The target is a universal stress protein family protein from Bacteroidota.

Target sequence: MKKILIPTDFTVESLQLIEYGILNYPNTKLDVVLVHGHRMPENKWGVINFSCKRQISNLTKENFIEAKNNFINEHKSEINSIELDLFTGINSVAFKNFCKQHQVEDAIIPKDQFLIFAHKNSFDPTFFMKRNIKNVVEVHLENPNREISRKKFSISNLLNL

Starting minibinder sequence: MSFDEIYKALEIYAKQQGRQARFYRDILNEIQRHYDSGDPAQIKEAWEIMQDLVDEFLERDQQ

The predicted pose of the binder on its target:
């Protein structure tokens, strides 16, 4: 049994990343943790009333939950469980604690901008995953919404590269 | 390029990342805090995080 961390934007399409988990870990059943970055509310009332469970419910549509359940049923020989969680920290120490709590040392992440984080408090946790996880597999997935040319605002130009 | 020059370049780029801009600003604030500590180990960490952010932004430009 191996536990792996995979980022999600809570779309049905993001479940595709779990298939790469199956391919990269063929000799063991997987416990999958789907992680979504989510900032804590800025105001005191928001922080006091914040619930990860409630916010996951707010961010997930029924079609995503149904697809997740169908996915696990279709892959019973490869997948033991799929768990959802939010990462709400702001630094690597918080992220290392998150990984310790979940007992994960392995991750599958998309290399491109495959995932879309549309909610104002959502963020892509892969920056922390790349930096803090022992074994990271980056996978290339097509992004049909790729933008053309960013020379005027490219980081290379800003750094004089 | 100096720390301040690289930091400003990353800050300019980060502001143009839409909904992700606040996330990248939080990372930049962490970099600055480590650097301003004066502690050699934290300054090393600041440069390491800085490099990771440069690499992240270079990848975003390729997409």
């Amino acid at each position: 049994m191996k536990k792996i961390l995979i980022p999600t934007d809570f779309t049905v399409e993001s479940l595709q990343l779990i298939e790469y988990g199956i391919l990269n870990y063929p000799n063991t059943k997987l416990d999958v943790v789907l992680v979504h970055g989510h900032r804590m509310p800025e105001n005191k009332w928001g922080v006091i009333n914040f619930s990860c469970k409630r916010q996951i419910s707010n961010l997930t549509k029924e079609n995503f939950i149904e697809a997740k359940n169908n996915f696990i049923n279709e892959h019973k020989s490869e997948i033991n469980s799929i768990e959802l969680d939010l990462f709400t920290g702001i630094n690597s120490v918080a992220f290392k604690n998150f990984c310790k709590q979940h007992q994960v040392e392995d991750a599958i992440i998309p290399k491109d901008q495959f995932l879309i984080f549309a909610h104002k408090n959502s963020f892509d946790p892969t920056f922390f995953m790349k930096r803090n996880i022992k074994n990271v597999v980056e996978v290339h997935l097509e992004n049909p919404n790729r933008e053309i040319s960013r020379k005027k605002f490219s980081i290379s130009n800003l750094l004089n590269l | 390029m100096s720390f301040d020059e690289i930091y400003k370049a990353l800050e300019i780029y980060a502001k143009q990342q839409g909904r992700q801009a606040r996330f990248y600003r939080d990372i930049l604030n962490e970099i600055q805090r480590h650097y301003d500590s004066g502690d050699p180990a934290q300054i090393k960490e600041a440069w390491e995080i800085m490099q990771d952010l440069v690499d992240e932004f270079l990848e975003r430009d390729q997409q």

All structures and effects described here were computed, and none rests on a binding measurement.

The first design carried F23H in binder helix 2, which was predicted to strengthen binding. F23 had rested against the target's F123, F127 and F128. Histidine gave up F127 but kept the other rings and added a hydrogen bond to the backbone of target D124, while binder I49 picked up F127. A ring that can also hydrogen bond seemed to suit this aromatic patch, and this became the working design.

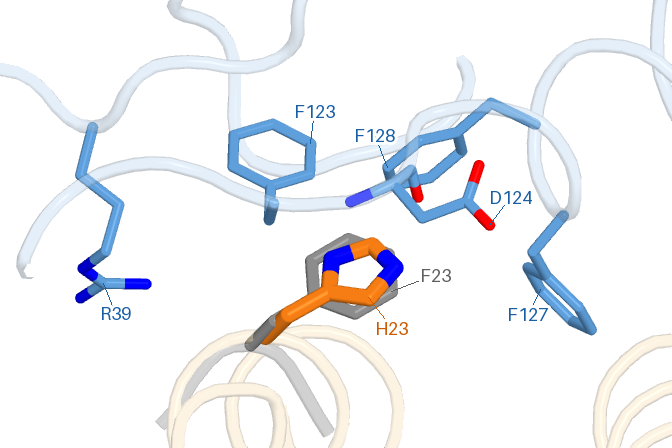
F23H beside target F123, D124, F127 and F128, with the old side chain gray, the new one orange and target residues blue. Each close-up shows one of several predicted models, with close polar atoms joined by dashes; the discussion ignores those that don't recur across predictions.

I12E, in helix 1, was expected to reduce affinity greatly. Isoleucine had lain against target F153 and L158, whereas glutamate reached only L158. The lost contact, with a charge placed beside nonpolar groups, may have been the cost. I12 stayed.

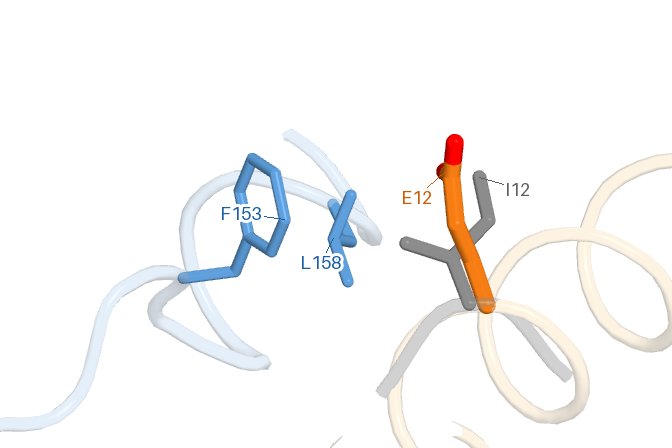
I12E with target F153 and L158.

With R19N in helix 2, the design ranked higher. Arginine had touched target A118 and hydrogen bonded to its backbone. The shorter asparagine bonded to the backbones of both F117 and A118, and binder R22 gained a bond to the backbone of target K120. A compact residue apparently fitted this target loop better, and N19 joined the working design.

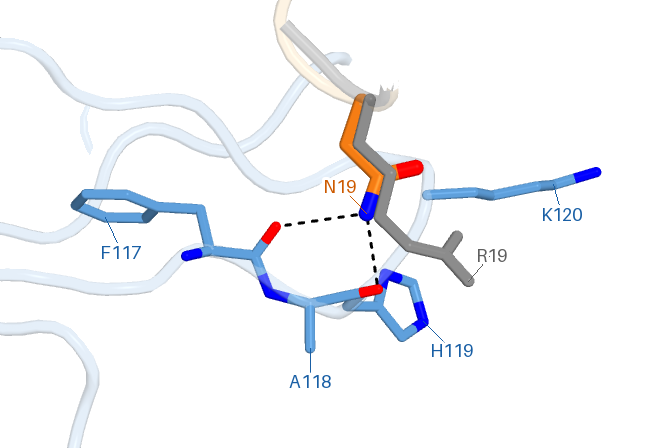
R19N along the target loop from F117 to K120.

I12E was tried again, now alongside N19, and was predicted to weaken binding sharply. Glutamate once more held target L158 without F153, and binder Q63 lost its hydrogen bond to target D112. The mutation was set aside.

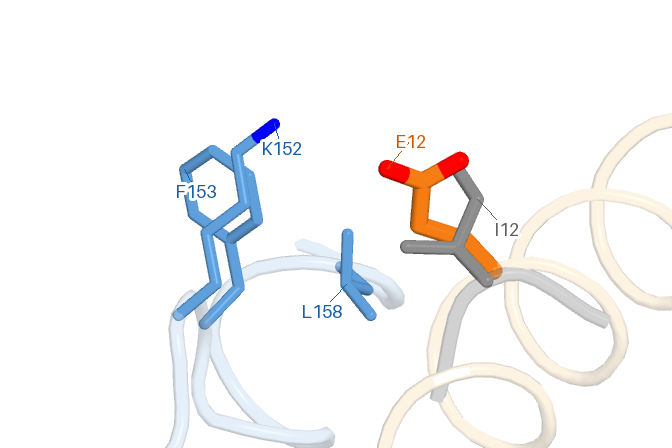
I12E near target K152, F153 and L158.

The next design combined D52Q and R60T in helix 3 and ranked far lower. D52 had contacted target F127 and formed a salt bridge with R131, while R60 had lain against target Q113 and hydrogen bonded to it. Glutamine lacks the charge for that bridge and threonine lacks arginine's reach. However, no reliable bound arrangement emerged, and neither mutation could be blamed individually. Both were dropped.

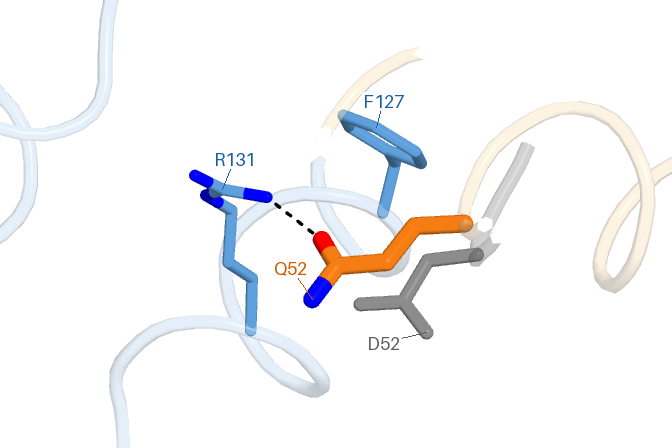
D52Q with target F127 and R131.

H23M together with Q63K, at the binder's C terminus, was expected to reduce affinity. Methionine kept target F123 and F128 but lost the bond to the D124 backbone. Lysine traded glutamine's hydrogen bonds with target D112 and Q113 for a D112 salt bridge and bonds to K111 and R146. The salt bridge from binder D26 to target R39 also disappeared. The new bonds apparently did not offset the losses, and the pair was not kept.

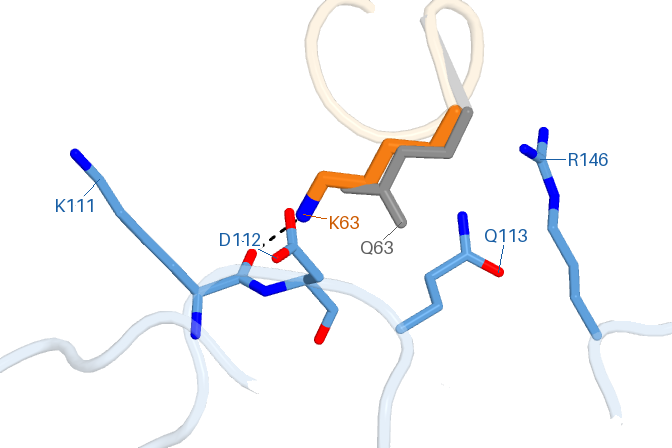
Q63K among target K111, D112, Q113 and R146.

Two mutations in helix 2, R22Y and R25Q, were jointly predicted to strengthen binding. R22 had formed a salt bridge with target E42 and hydrogen bonds with K120 and N121, but it sat close to the equally positive R39. Tyrosine gave up those bonds and lay against R39 and K120, while binder N19 gained contact with target H119 and K120. Position 25 had no lasting target contact before or after. Relief of charge repulsion was a plausible explanation, though neither mutation was tested alone. Both entered the working design.

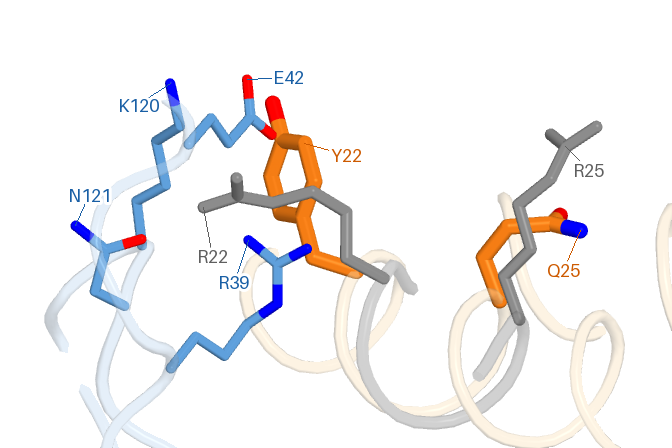
R22Y and R25Q, with target R39, E42, K120 and N121.

L53K in helix 3 ranked far lower. Leucine had sat against target F127, and the lysine variant could not be placed on the target with confidence. A charge probably suited this nonpolar contact poorly and may also have disturbed the binder's own core. L53 was retained.

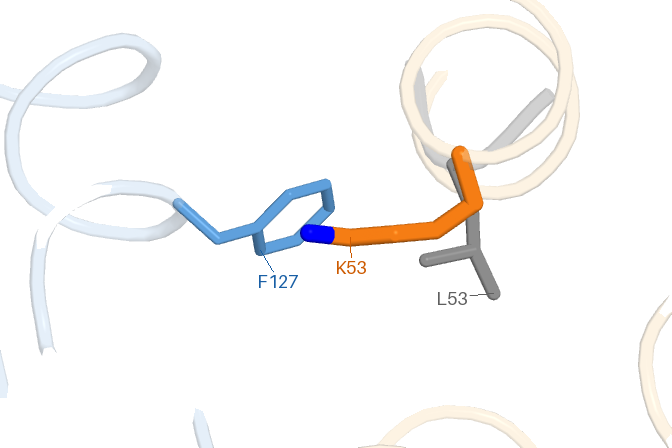
L53K near target F127, with the variant laid onto the earlier design's pose.

A large reduction in affinity was expected from Y13W in helix 1. Tyrosine had touched target K151, S154, I155 and L158, but tryptophan made no stable contact. Nearby, binder I12 lost target F153, and binder Q16 lost K151 and K152. The larger ring seemed not to fit against this stretch of the target, so Y13 remained.

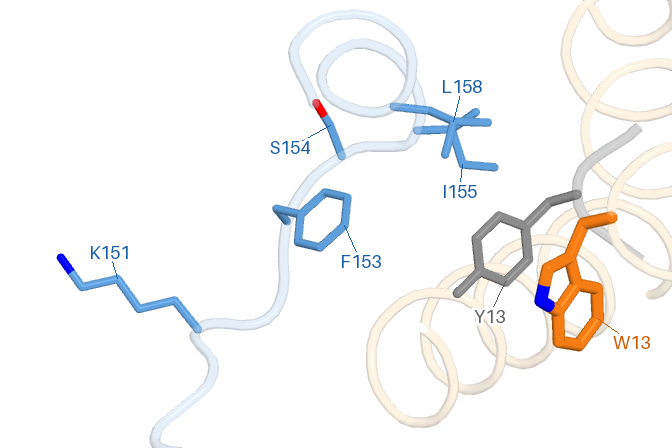
Y13W beside target K151, F153, S154, I155 and L158.

H23L was predicted to weaken binding. Leucine preserved the contacts with target F123 and F128 but could not hydrogen bond to the D124 backbone, and the salt bridge from binder D26 to target R39 was lost. Phenylalanine and methionine had also lacked the D124 bond, suggesting that histidine offered more than nonpolar surface here. It stayed in place.

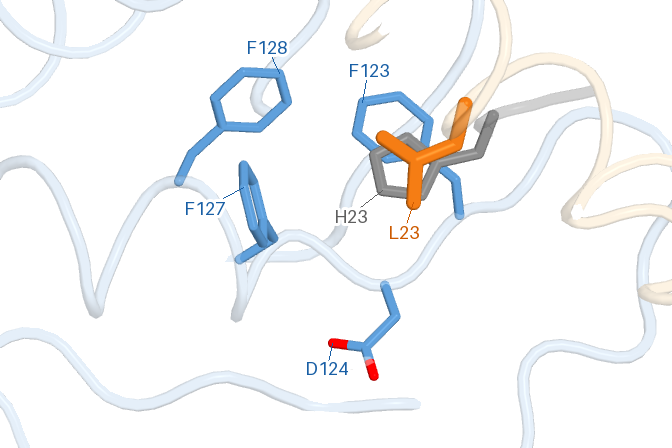
H23L with target F123, D124, F127 and F128.

The design with Q20Y, in helix 2, ranked far lower. Glutamine had hydrogen bonded to the backbones of target S122 and D124 and touched F123. Tyrosine instead engaged F117, through contact and a bond to its backbone, while binder N19 and Y22 lost target H119 and K120, respectively. The slender amide probably matched the loop's exposed backbone better than a bulky ring, and Q20 was kept.

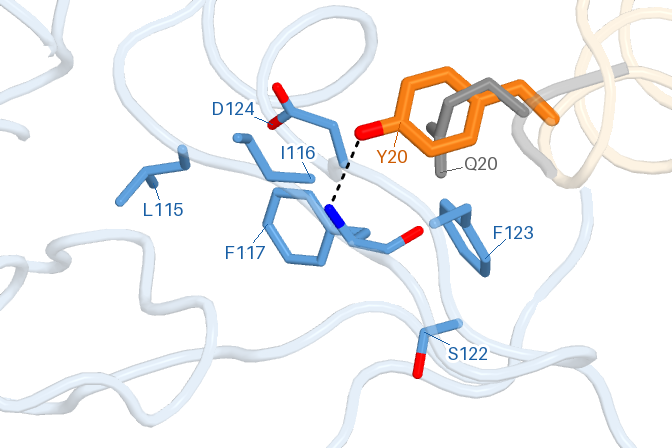
Q20Y near target L115 to F117 and S122 to D124.

Shortening an acid in helix 3 with E45D was expected to reduce affinity. Glutamate had formed a salt bridge with target R131, whereas aspartate had no steady partner on the target. With the charge unchanged, reach was the likely difference. The working design kept E45.

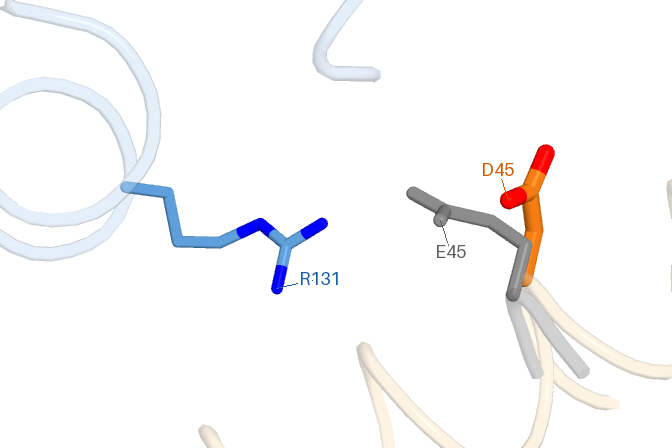
E45D with target R131.

E59D, farther along helix 3, left predicted binding essentially unchanged. E59 had formed a salt bridge with target K130 while sitting near the negative E138. Aspartate only grazed K130 but no longer showed the close approach to E138, so the two effects may have cancelled. It was not adopted.

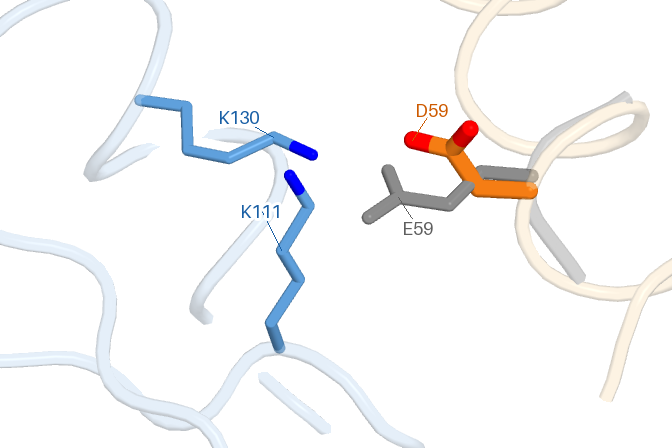
E59D near target K111 and K130.

M1Y at the N terminus, paired with E30R in helix 2, was predicted to weaken binding greatly. M1 had touched target L159, and E30 had lain against target I90 and N91. The variant gave no trustworthy complex, so the contacts could not show whether the added ring, the reversed charge or both were responsible. Neither mutation was carried forward.

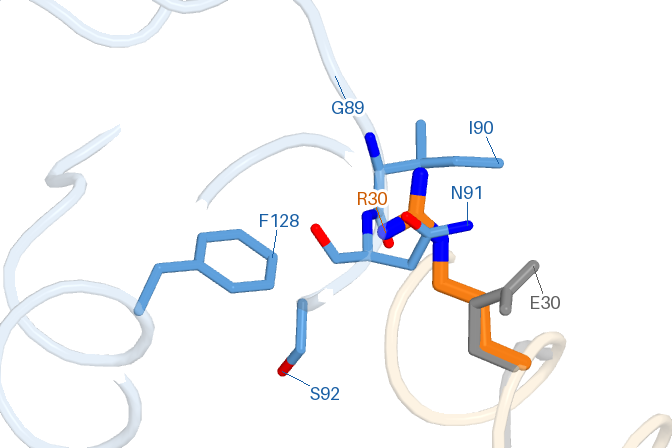
E30R near target G89 to S92 and F128, with the variant laid onto the earlier design's pose.

With E56D in helix 3, the design ranked about the same. Aspartate kept glutamate's contact with target F127 but lost its salt bridge to K130. That bridge seemed dispensable, perhaps because binder E59 also paired with K130. E56 stayed.

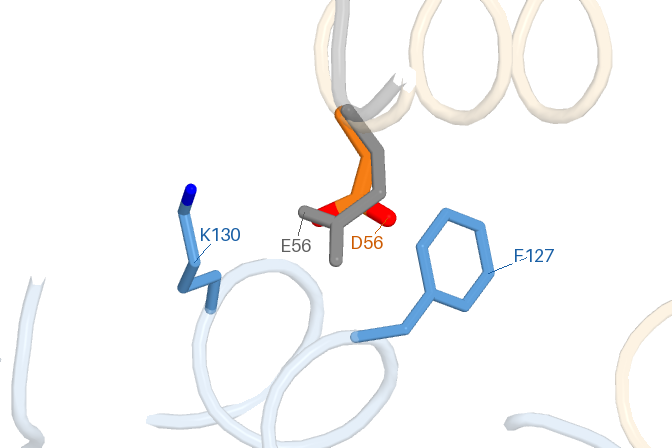
E56D with target F127 and K130.

A9K in helix 1 was expected to have little effect on affinity. Like alanine, lysine touched target L158 and L159. Its hydrocarbon stem could presumably supply that contact while the charged tip stayed in solvent. The working design kept A9.

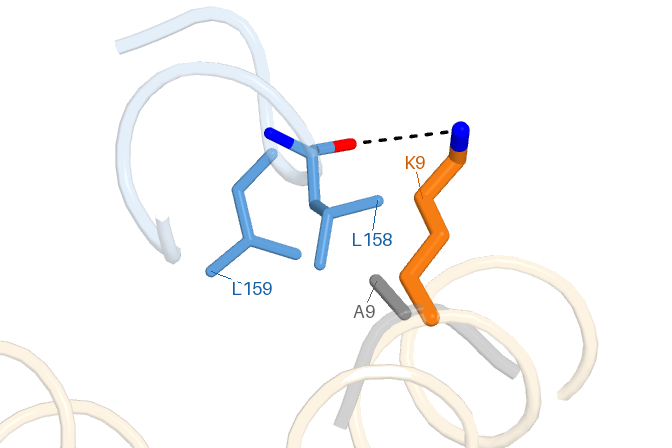
A9K beside target L158 and L159.

The combination of I12E and N19P ranked higher. This time E12 kept both of isoleucine's contacts, with target F153 and L158. Proline gave up asparagine's bond to the backbone of target A118 and its contact with K120, and nestled against A118 and H119. Its rigid ring may have steadied the start of helix 2 and let the binder sit so that E12 reached F153. That remained an inference, since N19P was never tested alone and positions 22 and 25 had also changed since the earlier I12E designs. Both mutations joined the working design.

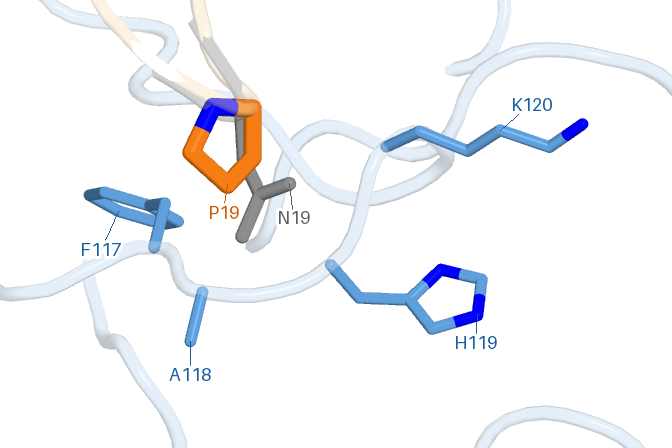
N19P against target F117, A118, H119 and K120.

R60L in helix 3 made no appreciable difference to predicted binding. Leucine still touched target Q113 but lacked arginine's hydrogen bonds to it, suggesting that those bonds contributed little. R60 was retained.

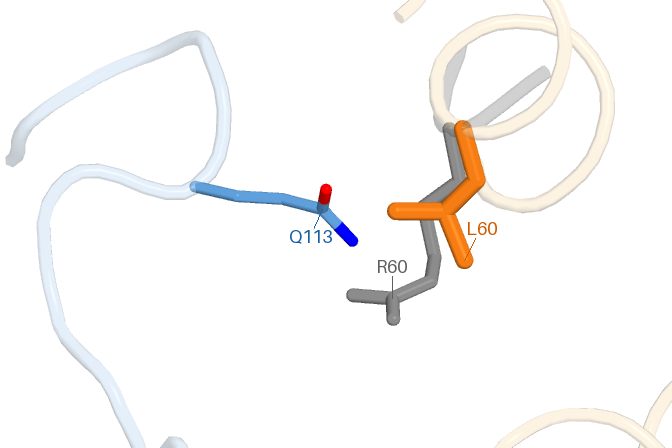
R60L with target Q113.

The best design overall carried I12E, R19P, R22Y, F23H and R25Q relative to the start. It ranked far higher than the starting minibinder, and its interface was predicted with confidence.

Final sequence: MSFDEIYKALEEYAKQQGPQAYHYQDILNEIQRHYDSGDPAQIKEAWEIMQDLVDEFLERDQQ

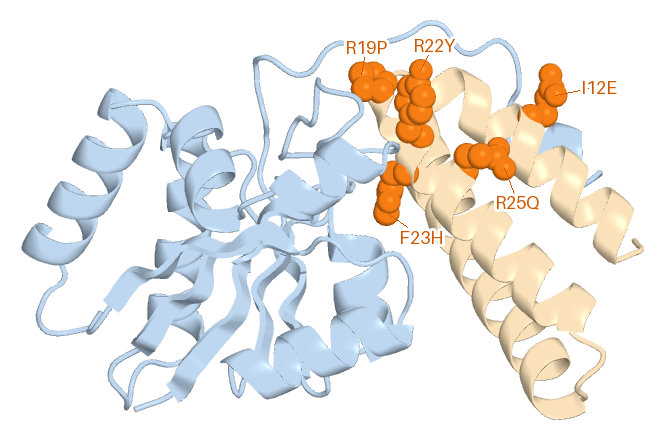
The final complex, with the target pale blue, the binder pale orange and side chains that differ from the start as orange spheres.

The predictions favored a binder that covered two nonpolar patches on the target. At F123, F127 and F128, they preferred leucine to lysine at binder position 53, with I27 and I49 also touching F127. Histidine was the best residue tried at 23, although its D124 bond was absent from the final model and may not fully explain the preference. The other patch, target F153, I155, L158 and L159, was covered largely by helix 1, with V54, F57 and L58 alongside. It favored tyrosine over tryptophan at binder position 13 and a residue at 12 that kept contact with F153. Glutamate managed that only in the design containing P19.

Along the target loop from F117 to D124, the predictions favored a compact residue at binder position 19 and a glutamine at 20 that bonded to the backbone. Beside target R39, a neutral tyrosine at 22 was preferred, as tested with Q25. Target R131 called for the reach of glutamate at binder position 45, and the best design also kept the salt bridges from D52 to R131 and from D26 to R39. Binder positions 9, 56, 59 and 60 tolerated the replacements tried. The changes to avoid were larger rings at 13 or 20, a positive charge at 53, a shorter acid at 45, a purely nonpolar residue at 23 and glutamate at 12 on its own.